Mutating a minibinder against a bacterial dehydratase

The target was 3-hydroxyacyl-[acyl-carrier-protein] dehydratase from Fructilactobacillus fructivorans.

Target sequence: MEQLSIDKIMEILPNKNPTLFVDRVDQLTPGESIDAVKNVTANENYFQGHFPGFPLMPGVLIVETLSQVASILILKSINEDPQKKETKLDKTKNVKFRHMVRPGDTLKVHVDLKEAANGRYVVAADGEVDGNKACSATLEFSLANRLD

Starting binder sequence: SISELIDGLAEIVERIAKGVYPEEVAESIIELLRSIAKMPEATGEDRERARRLLRRVIEIYERLRQ

Predicted starting complex, target first:
């Protein structure tokens, strides 16, 4: 089982702050699953000037967070140098939000790799806050080269 | 920086244009882009970039409703 700090995550993902949402990986089993964390803070740019009486993380950014965690799993599961590849999110299915995600929350993400063949990857992704399911989605990816 | 945030949101807008997200999920970007377009900490250029992305998202959904 492998843990990844933010510096390793930044080597794997092409995403840059402030739109890199994954803070750490707690467990990674290549070809199988990943557990990761997003700490949602009040100082993030997307909360500034936004809904001061009821701030929440926008749903599309929650899905982007799930996608980034899944991308780490996929890139760590291929037989190629992960720094030469990037994932492309092609499709989302069965997206559900059960609880709001707010500043101060820790979003704990779990992703299972369900299909991996012919450059297509299908995952089941879940997010939890305080032990309660907050979101879930099925995500489908393809691979592209980062460098020519 | 705010410019870097807008760069990342532009990539999300491209996925919206391709139909990657359910409409109700994608719509959450609209209020975010409006917020940036009014943000005093942003440059005028960044606010205008946010307004352009916002118009693009609105146009995508206007076309879908026709």
């Amino acid at each position: 089982m492998e843990q990844l700090s933010i510096d390793k995550i930044m080597e794997i993902l092409p995403n840059k702050n402030p739109t890199l949402f994954v803070d750490r990986v707690d467990q990674l089993t290549p070809g199988e699953s990943i557990d990761a964390v997003k700490n949602v803070t009040a100082n993030e740019n997307y909360f500034q000037g936004h809904f001061p009486g009821f701030p929440l993380m926008p749903g599309v950014l929650i899905v982007e967070t799930l996608s980034q965690v899944a991308s780490i799993l996929i890139l760590k599961s291929i037989n190629e140098d992960p720094q030469k590849k990037e994932t492309k999110l092609d499709k989302t299915k069965n997206v559900k939000f059960r609880h709001m995600v707010r500043p101060g929350d820790t979003l704990k993400v779990h992703v299972d790799l369900k299909e991996a063949a012919n450059g297509r990857y299908v995952v089941a992704a879940d997010g939890e806050v305080d032990g309660n399911k907050a979101c879930s989605a099925t995500l489908e990816f393809s691979l592209a080269n980062r460098l020519d | 920086s705010i410019s870097e945030l807008i760069d990342g949101l532009a990539e999300i807008v491209e996925r919206i244009a391709k139909g990657v997200y359910p409409e109700e999920v994608a719509e959450s970007i609209i209020e975010l882009l409006r917020s940036i377009a009014k943000m005093p900490e942003a440059t005028g250029e960044d606010r205008e970039r946010a307004r352009r992305l916002l118009r693009r998202v609105i146009e995508i959904y206007e076309r879908l409703r026709q």

Nothing was measured; all structures and effects on binding were computed predictions.

Trial 1 made the binder mutations Y21Q, L32F, R34E and R51K. Tyr21 had rested on target Val60 and Val63, and Leu32 on target Tyr46; neither arginine had a steady partner. The variant was predicted to fall far short of the starting design. It could not be placed reliably on the target, perhaps partly because glutamine covered the valines less well than a ring.

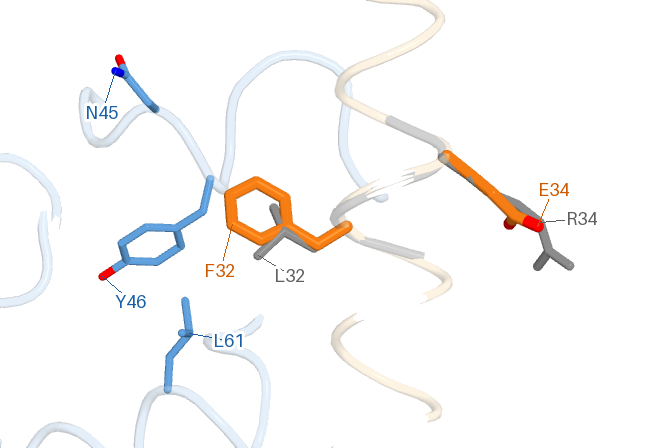
L32F and R34E overlaid on the earlier pose near target Asn45, Tyr46 and Leu61, with old side chains gray, new ones orange and target residues blue. These views use one predicted model apiece and draw its polar contacts as dashes; only those that persist from model to model count as bonds in the text.

Trial 2 combined L5V, I12L, V25I and E31Y. Leu5 had touched target Pro18 and Asn45, Ile12 target Glu64, and Val25 target Val60, Val95 and Phe97; Glu31 had grazed target Phe51. In silico, affinity declined steeply from the start. No dependable pose emerged to show why, although three mutations were conservative.

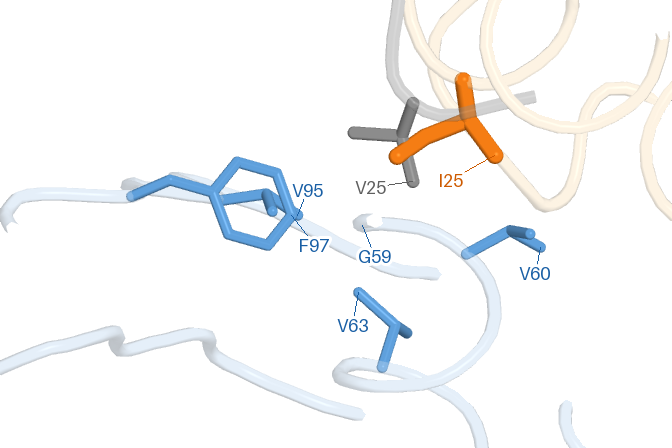
V25I beside target Gly59, Val60, Val63, Val95 and Phe97.

Trial 3 introduced I12E and I29Q, replacing isoleucines that lay against target Glu64 and Val60, respectively. Relative to the start, the pair greatly weakened the modelled association. The pose was uncertain, but like charges near Glu64 and a polar amide against Val60 were plausible costs.

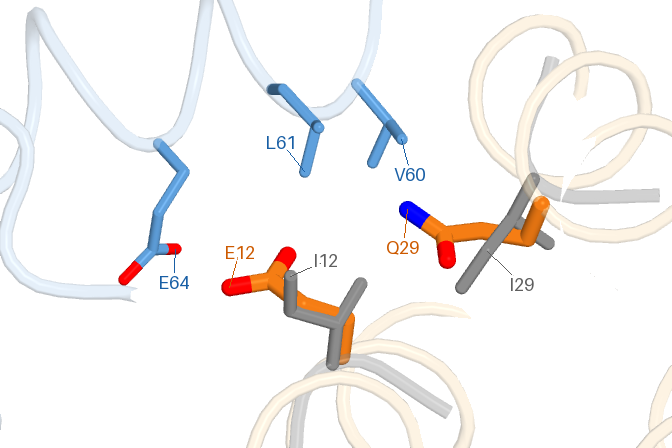
I12E and I29Q overlaid on the earlier pose near target Val60, Leu61 and Glu64.

Trial 4 paired E4A, at a contact with target Pro18, with V25I, at the patch of target Val60, Val95 and Phe97. Per the model, affinity probably fell far below that of the start. Ala4 still reached Pro18, but Ile25 lost Val95, and binder Tyr21 left target Val60 while gaining Leu89 and Thr92. The larger isoleucine may have disturbed the packing, though its effect was not isolated.

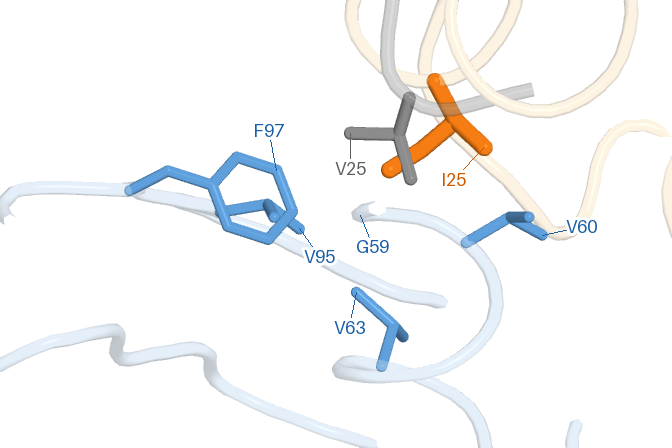
V25I among target Gly59, Val60, Val63, Val95 and Phe97.

Trial 5 made L9V, I12A, R15W and V25A. Leu9 had brushed target Leu61, Ile12 had touched target Glu64, and Val25 the target's Val60 patch. Arg15 had formed a salt bridge with Glu64 and leaned on target Leu89. The predicted outcome was a large loss of affinity against the start. No reliable pose remained, possibly because three nonpolar side chains shrank while a charge pair disappeared.

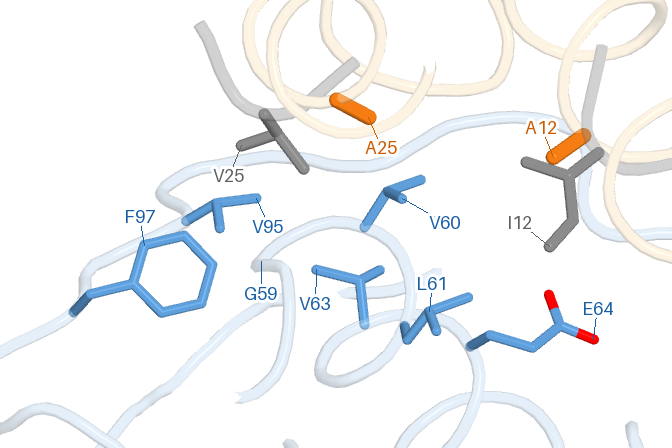
V25A and I12A overlaid on the earlier pose near target Val60, Glu64, Val95 and Phe97.

Trial 6 combined I2M, L5F, I12H and I29L. Ile2 had touched target Asn45, Leu5 target Pro18 and Asn45, Ile12 target Glu64, and Leu29's predecessor, Ile29, target Val60. Adding these mutations was expected to make binding tighter, and all four were carried forward in the best design so far.

Met2 and Leu29 kept the old partners. Phe5 exchanged target Pro18 for Tyr46 and Leu61, while His12 added target Val60. Elsewhere, binder Tyr21 traded target Val63 for Thr92, Ser28 shifted its packing from target Pro58 to Gly59, Glu24 gained target Phe97, and Val25 lost target Val95. The two new rings may have covered the nonpolar surface more fully, but no single mutation could be credited.

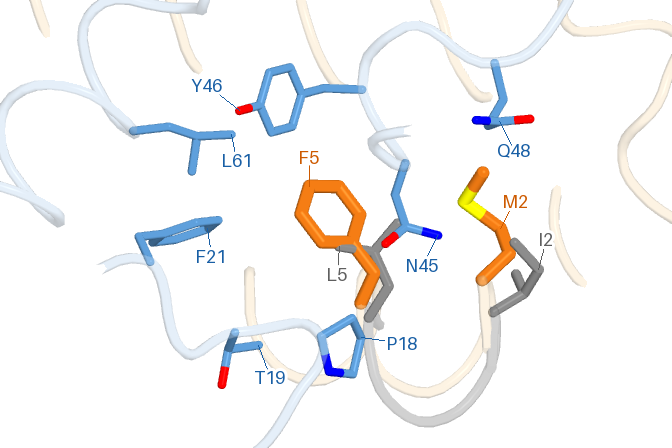
L5F and I2M beside target Pro18, Asn45, Tyr46 and Leu61.

Trial 7 introduced E4D and S28V. Glu4 had touched target Pro18, while Ser28 had sat against target Gly59 and hydrogen-bonded to the backbone of Val60. In the prediction, this binder badly underperformed the best design so far. Its placement was unresolved; valine, branched and lacking a hydroxyl, probably suited such a close approach to backbone poorly.

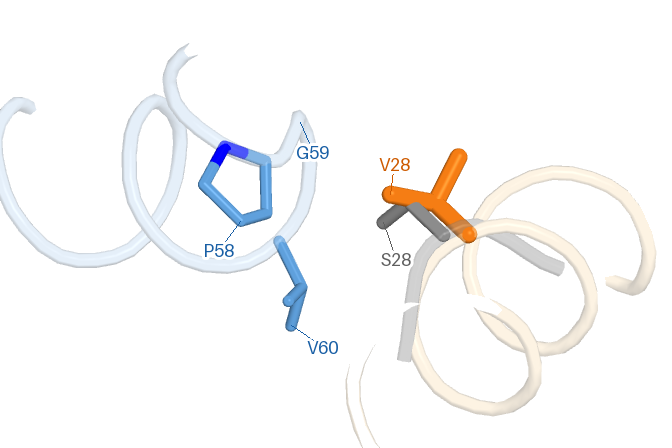
S28V overlaid on the earlier pose near target Pro58, Gly59 and Val60.

Trial 8 made E4A, D7S, H12I and Y21F. Glu4 had met target Pro18, His12 target Val60 and Glu64, and Tyr21 target Val60 and Thr92; Asp7 had no steady partner. Computed affinity dropped far below that of the best design so far. Ile12 lost Glu64, Phe21 moved from Val60 toward target Val63 and Leu89, and binder Glu24 and Val25 both lost target Phe97. Modest chemical changes thus seemed to unsettle neighboring contacts too.

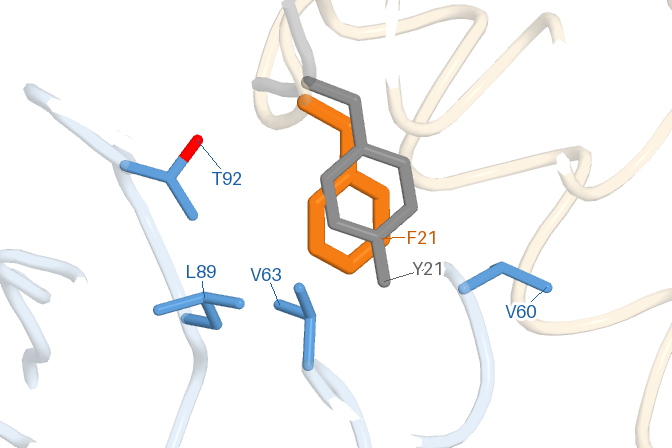
Y21F beside target Val60, Val63, Leu89 and Thr92.

Trial 9 combined S1F, E4S, G8N and Y21T. Ser1 had grazed target Pro18 and Asn45, and Gly8 target Thr19; Glu4 had rested on Pro18, and Tyr21 on target Val60 and Thr92. Relative to the best design so far, the modelled association weakened sharply. Asn8 and His12 gained hydrogen bonds to target Glu64, but Thr21 only skimmed Thr92, and binder Met2 and Phe5 lost Asn45. The added polar bonds apparently could not repay the lost packing.

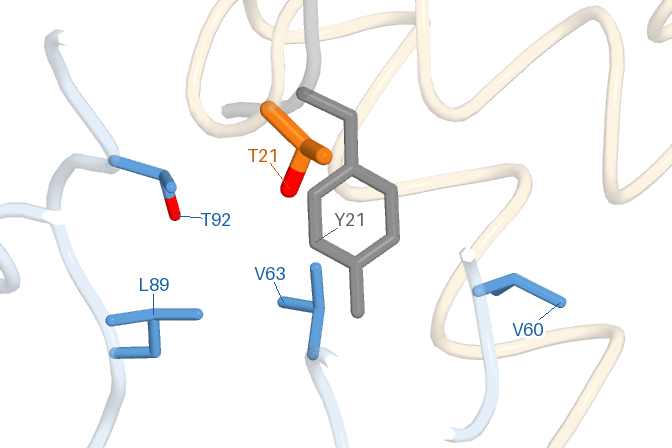
Y21T beside target Val60, Val63, Leu89 and Thr92.

Trial 10 introduced F5E, V20M, L29M and R56E. Phe5 had touched target Asn45, Tyr46 and Leu61, and Leu29 target Val60. Val20 had lain along target Leu89 to Lys91 and paired backbones with Thr92; Arg56 had no steady contact. Per the model, the set probably left affinity far below that of the best design so far. Glu5 hydrogen-bonded to Asn45 but lost Tyr46 and Leu61, while Met29 kept Val60. Met20 still bonded to Thr92 but lost Lys91 and the backbone pairing. Either damaged site could have contributed.

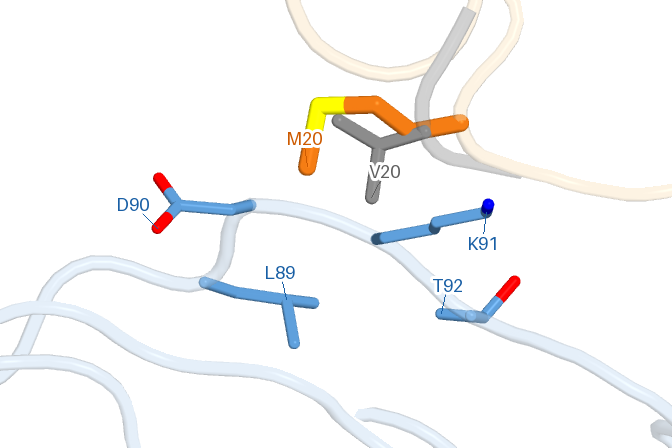
V20M beside target Leu89, Asp90, Lys91 and Thr92.

Trial 11 made E4K, P22F, E24A and L32G. Glu4, Pro22 and Glu24 had touched target Pro18, Val95 and Phe97, respectively, and Leu32 target Tyr46, Pro58 and Leu61. The prediction was a heavy loss of affinity against the best design so far. No trustworthy pose was found. Glycine may have both emptied a nonpolar contact and loosened the binder's second helix.

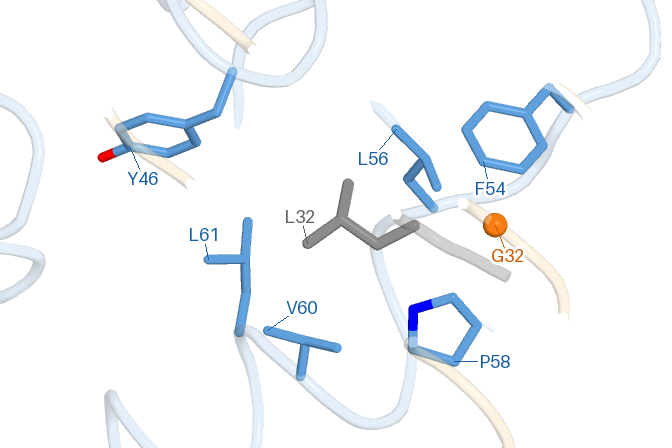
L32G beside target Tyr46, Pro58, Val60 and Leu61.

Trial 12 combined F5W, E24Q, S28A and E41D. Phe5 had occupied the site around target Tyr46, Glu24 had touched target Phe97, Ser28 had bonded to target Val60, and Glu41 had grazed target Gly49. Adding these to the best design so far was expected to make binding much weaker. The pose was uncertain, leaving tryptophan's bulk and the missing serine hydroxyl as possible causes.

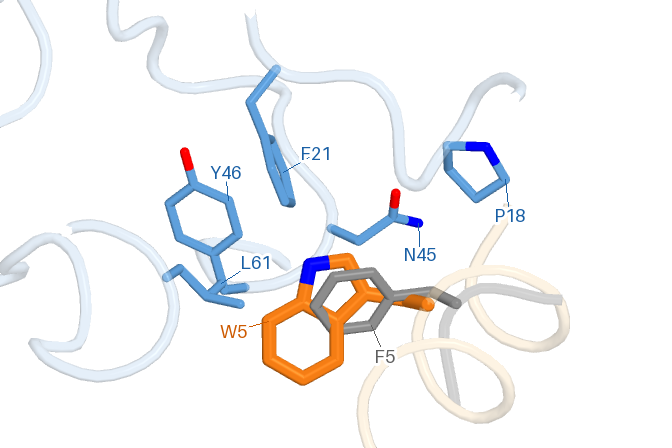
F5W overlaid on the earlier pose near target Pro18, Asn45, Tyr46 and Leu61.

Trial 13 paired S28I, at the contact with target Gly59 and the Val60 backbone, with E41Q, at a glancing contact with target Gly49. As modelled, the binder performed far below the best design so far. Gln41 stayed peripheral. Ile28 touched target Pro58, Gly59, Val60 and Phe97, but the hydrogen bond vanished and binder Leu29 lost Val60. Broader nonpolar contact seemed a poor substitute for serine's fit.

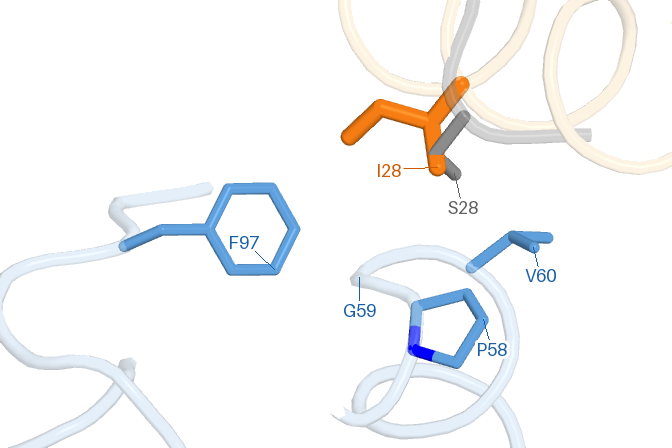
S28I beside target Pro58, Gly59, Val60 and Phe97.

Trial 14 introduced S1L, F5E, R15M and E41T. Ser1 and Glu41 had only skimmed the target, whereas Phe5 had lain on target Asn45, Tyr46 and Leu61, and Arg15 had paired with target Glu64. In silico, affinity declined greatly from the best design so far. The binder had no settled placement, plausibly because it lost both an aromatic contact and the salt bridge.

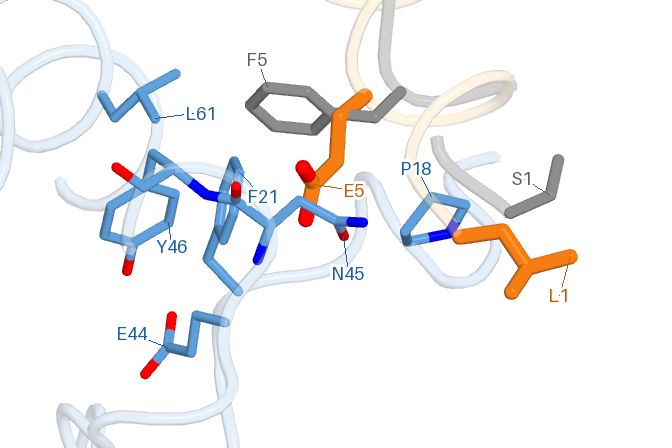
F5E and S1L overlaid on the earlier pose near target Pro18, Asn45, Tyr46 and Leu61.

Trial 15 made I60L and L64M in the binder's third helix, where neither residue had steadily touched the target. Relative to the best design so far, the pair strengthened the predicted association, and both were carried forward. Leu60 and Met64 made no steady target contact either, so the interface did not explain the gain. Better packing within the binder was one possibility.

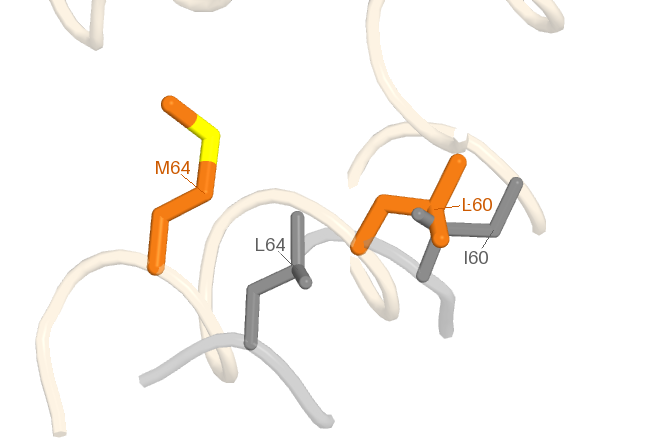
I60L and L64M, with no target residue near enough to draw.

Trial 16 combined E4D and L32E. Glu4 had touched target Pro18, and Leu32 target Tyr46, Pro58 and Leu61. The model indicated that affinity was probably much lower than in the best design so far. Asp4 kept Pro18, but Glu32 lost Leu61, and binder Met2 lost target Asn45, while Gly19 gained a backbone hydrogen bond to target Lys91. Placing a carboxylate against a nonpolar patch was a likely cost.

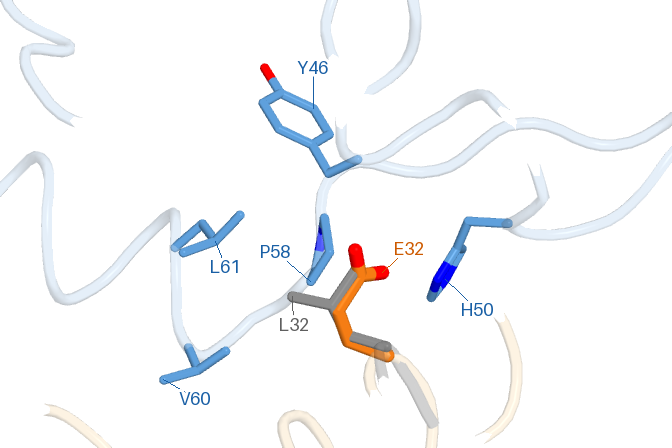
L32E beside target Tyr46, His50, Pro58, Val60 and Leu61.

Trial 17 introduced E4Y, F5D, S28F and E41M. Glu4 had met target Pro18, Phe5 the target's Tyr46 site, and Ser28 target Gly59 and Val60; Glu41 had brushed target Gln48. A large loss of affinity was predicted against the best design so far. No reliable pose emerged, perhaps because a charge replaced the ring at position 5 and a ring replaced the hydroxyl at 28.

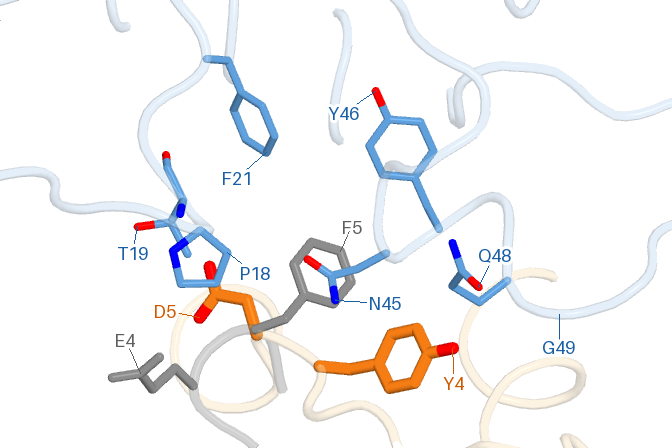
E4Y and F5D overlaid on the earlier pose near target Pro18, Thr19, Asn45 and Tyr46.

Trial 18 paired M2I with S28A. Met2 had touched target Asn45, and Ser28 target Gly59 and the Val60 backbone. Adding the pair to the best design so far was expected to weaken binding greatly. Ile2 had no steady contact, Ala28 met Gly59 and Val60 without a hydrogen bond, and binder Tyr21 lost Val60. Since alanine is small, this suggested that the hydroxyl itself mattered, although M2I may have shared the blame.

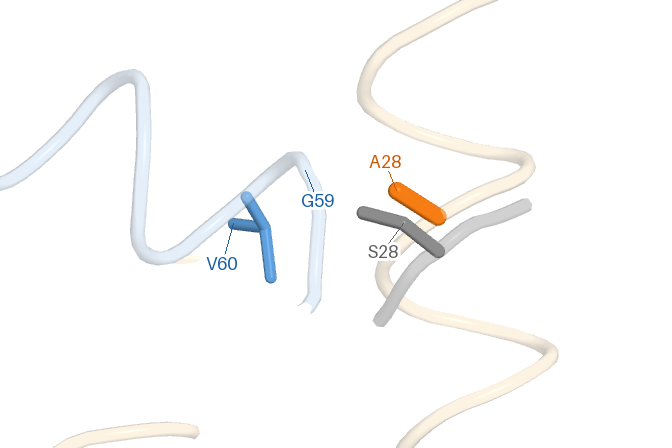
S28A beside target Gly59 and Val60.

Trial 19 made E4T, V20R, P22K and L29F. Val20 had lain along target Leu89 to Thr92, while Glu4, Pro22 and Leu29 had touched target Pro18, Val95 and Val60, respectively. The variant was predicted to trail the best design so far by a wide margin. Its pose was unresolved; long, positive side chains may have disrupted the binder's loop near target Lys91.

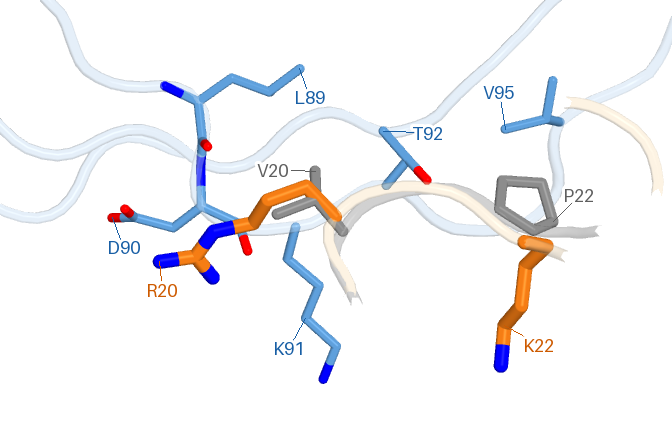
V20R and P22K overlaid on the earlier pose near target Leu89, Asp90, Lys91, Thr92 and Val95.

The best design overall came from trial 15 and carried I2M, L5F, I12H, I29L, I60L and L64M. It was predicted to bind far better than the start, with a confidently modelled interface.

Final binder sequence: SMSEFIDGLAEHVERIAKGVYPEEVAESLIELLRSIAKMPEATGEDRERARRLLRRVIELYERMRQ

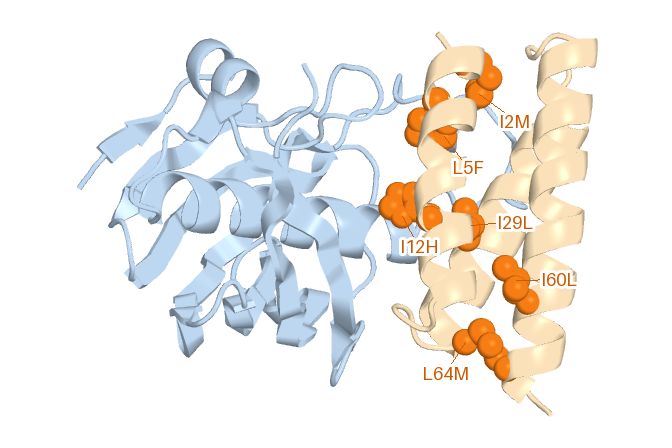
The final complex, with the target pale blue, the binder pale orange and side chains that differ from the start as orange spheres.

The predictions favored a binder that covered the target's nonpolar surface around Val60 and Leu61 while keeping specific polar links. On the binder's first helix, this meant Phe5 against target Asn45, Tyr46 and Leu61, His12 across target Val60 and Glu64, and a positive Arg15 paired with Glu64, with Met2 on target Asn45 and Glu4 on target Pro18. In the loop, compact Val20 paired backbones with target Thr92, aromatic Tyr21 reached target Val60, and Pro22 met target Val95. On the second helix, the preference was for a small, hydrogen-bonding Ser28 at the target's Val60 backbone, aliphatic Val25 and Leu29 on the same residue, and Leu32 on target Tyr46, Pro58 and Leu61. Conservative changes in the third helix also helped without steady target contact.

The predictions disfavored variants with acids at binder positions 5, 12 or 32, and every variant that replaced Glu4, Arg15, Val20, Tyr21, Pro22, Glu24, Val25 or Ser28, even when new contacts appeared. Because mutations always came in groups, these preferences were inferred from combinations, and none was established for a single residue alone.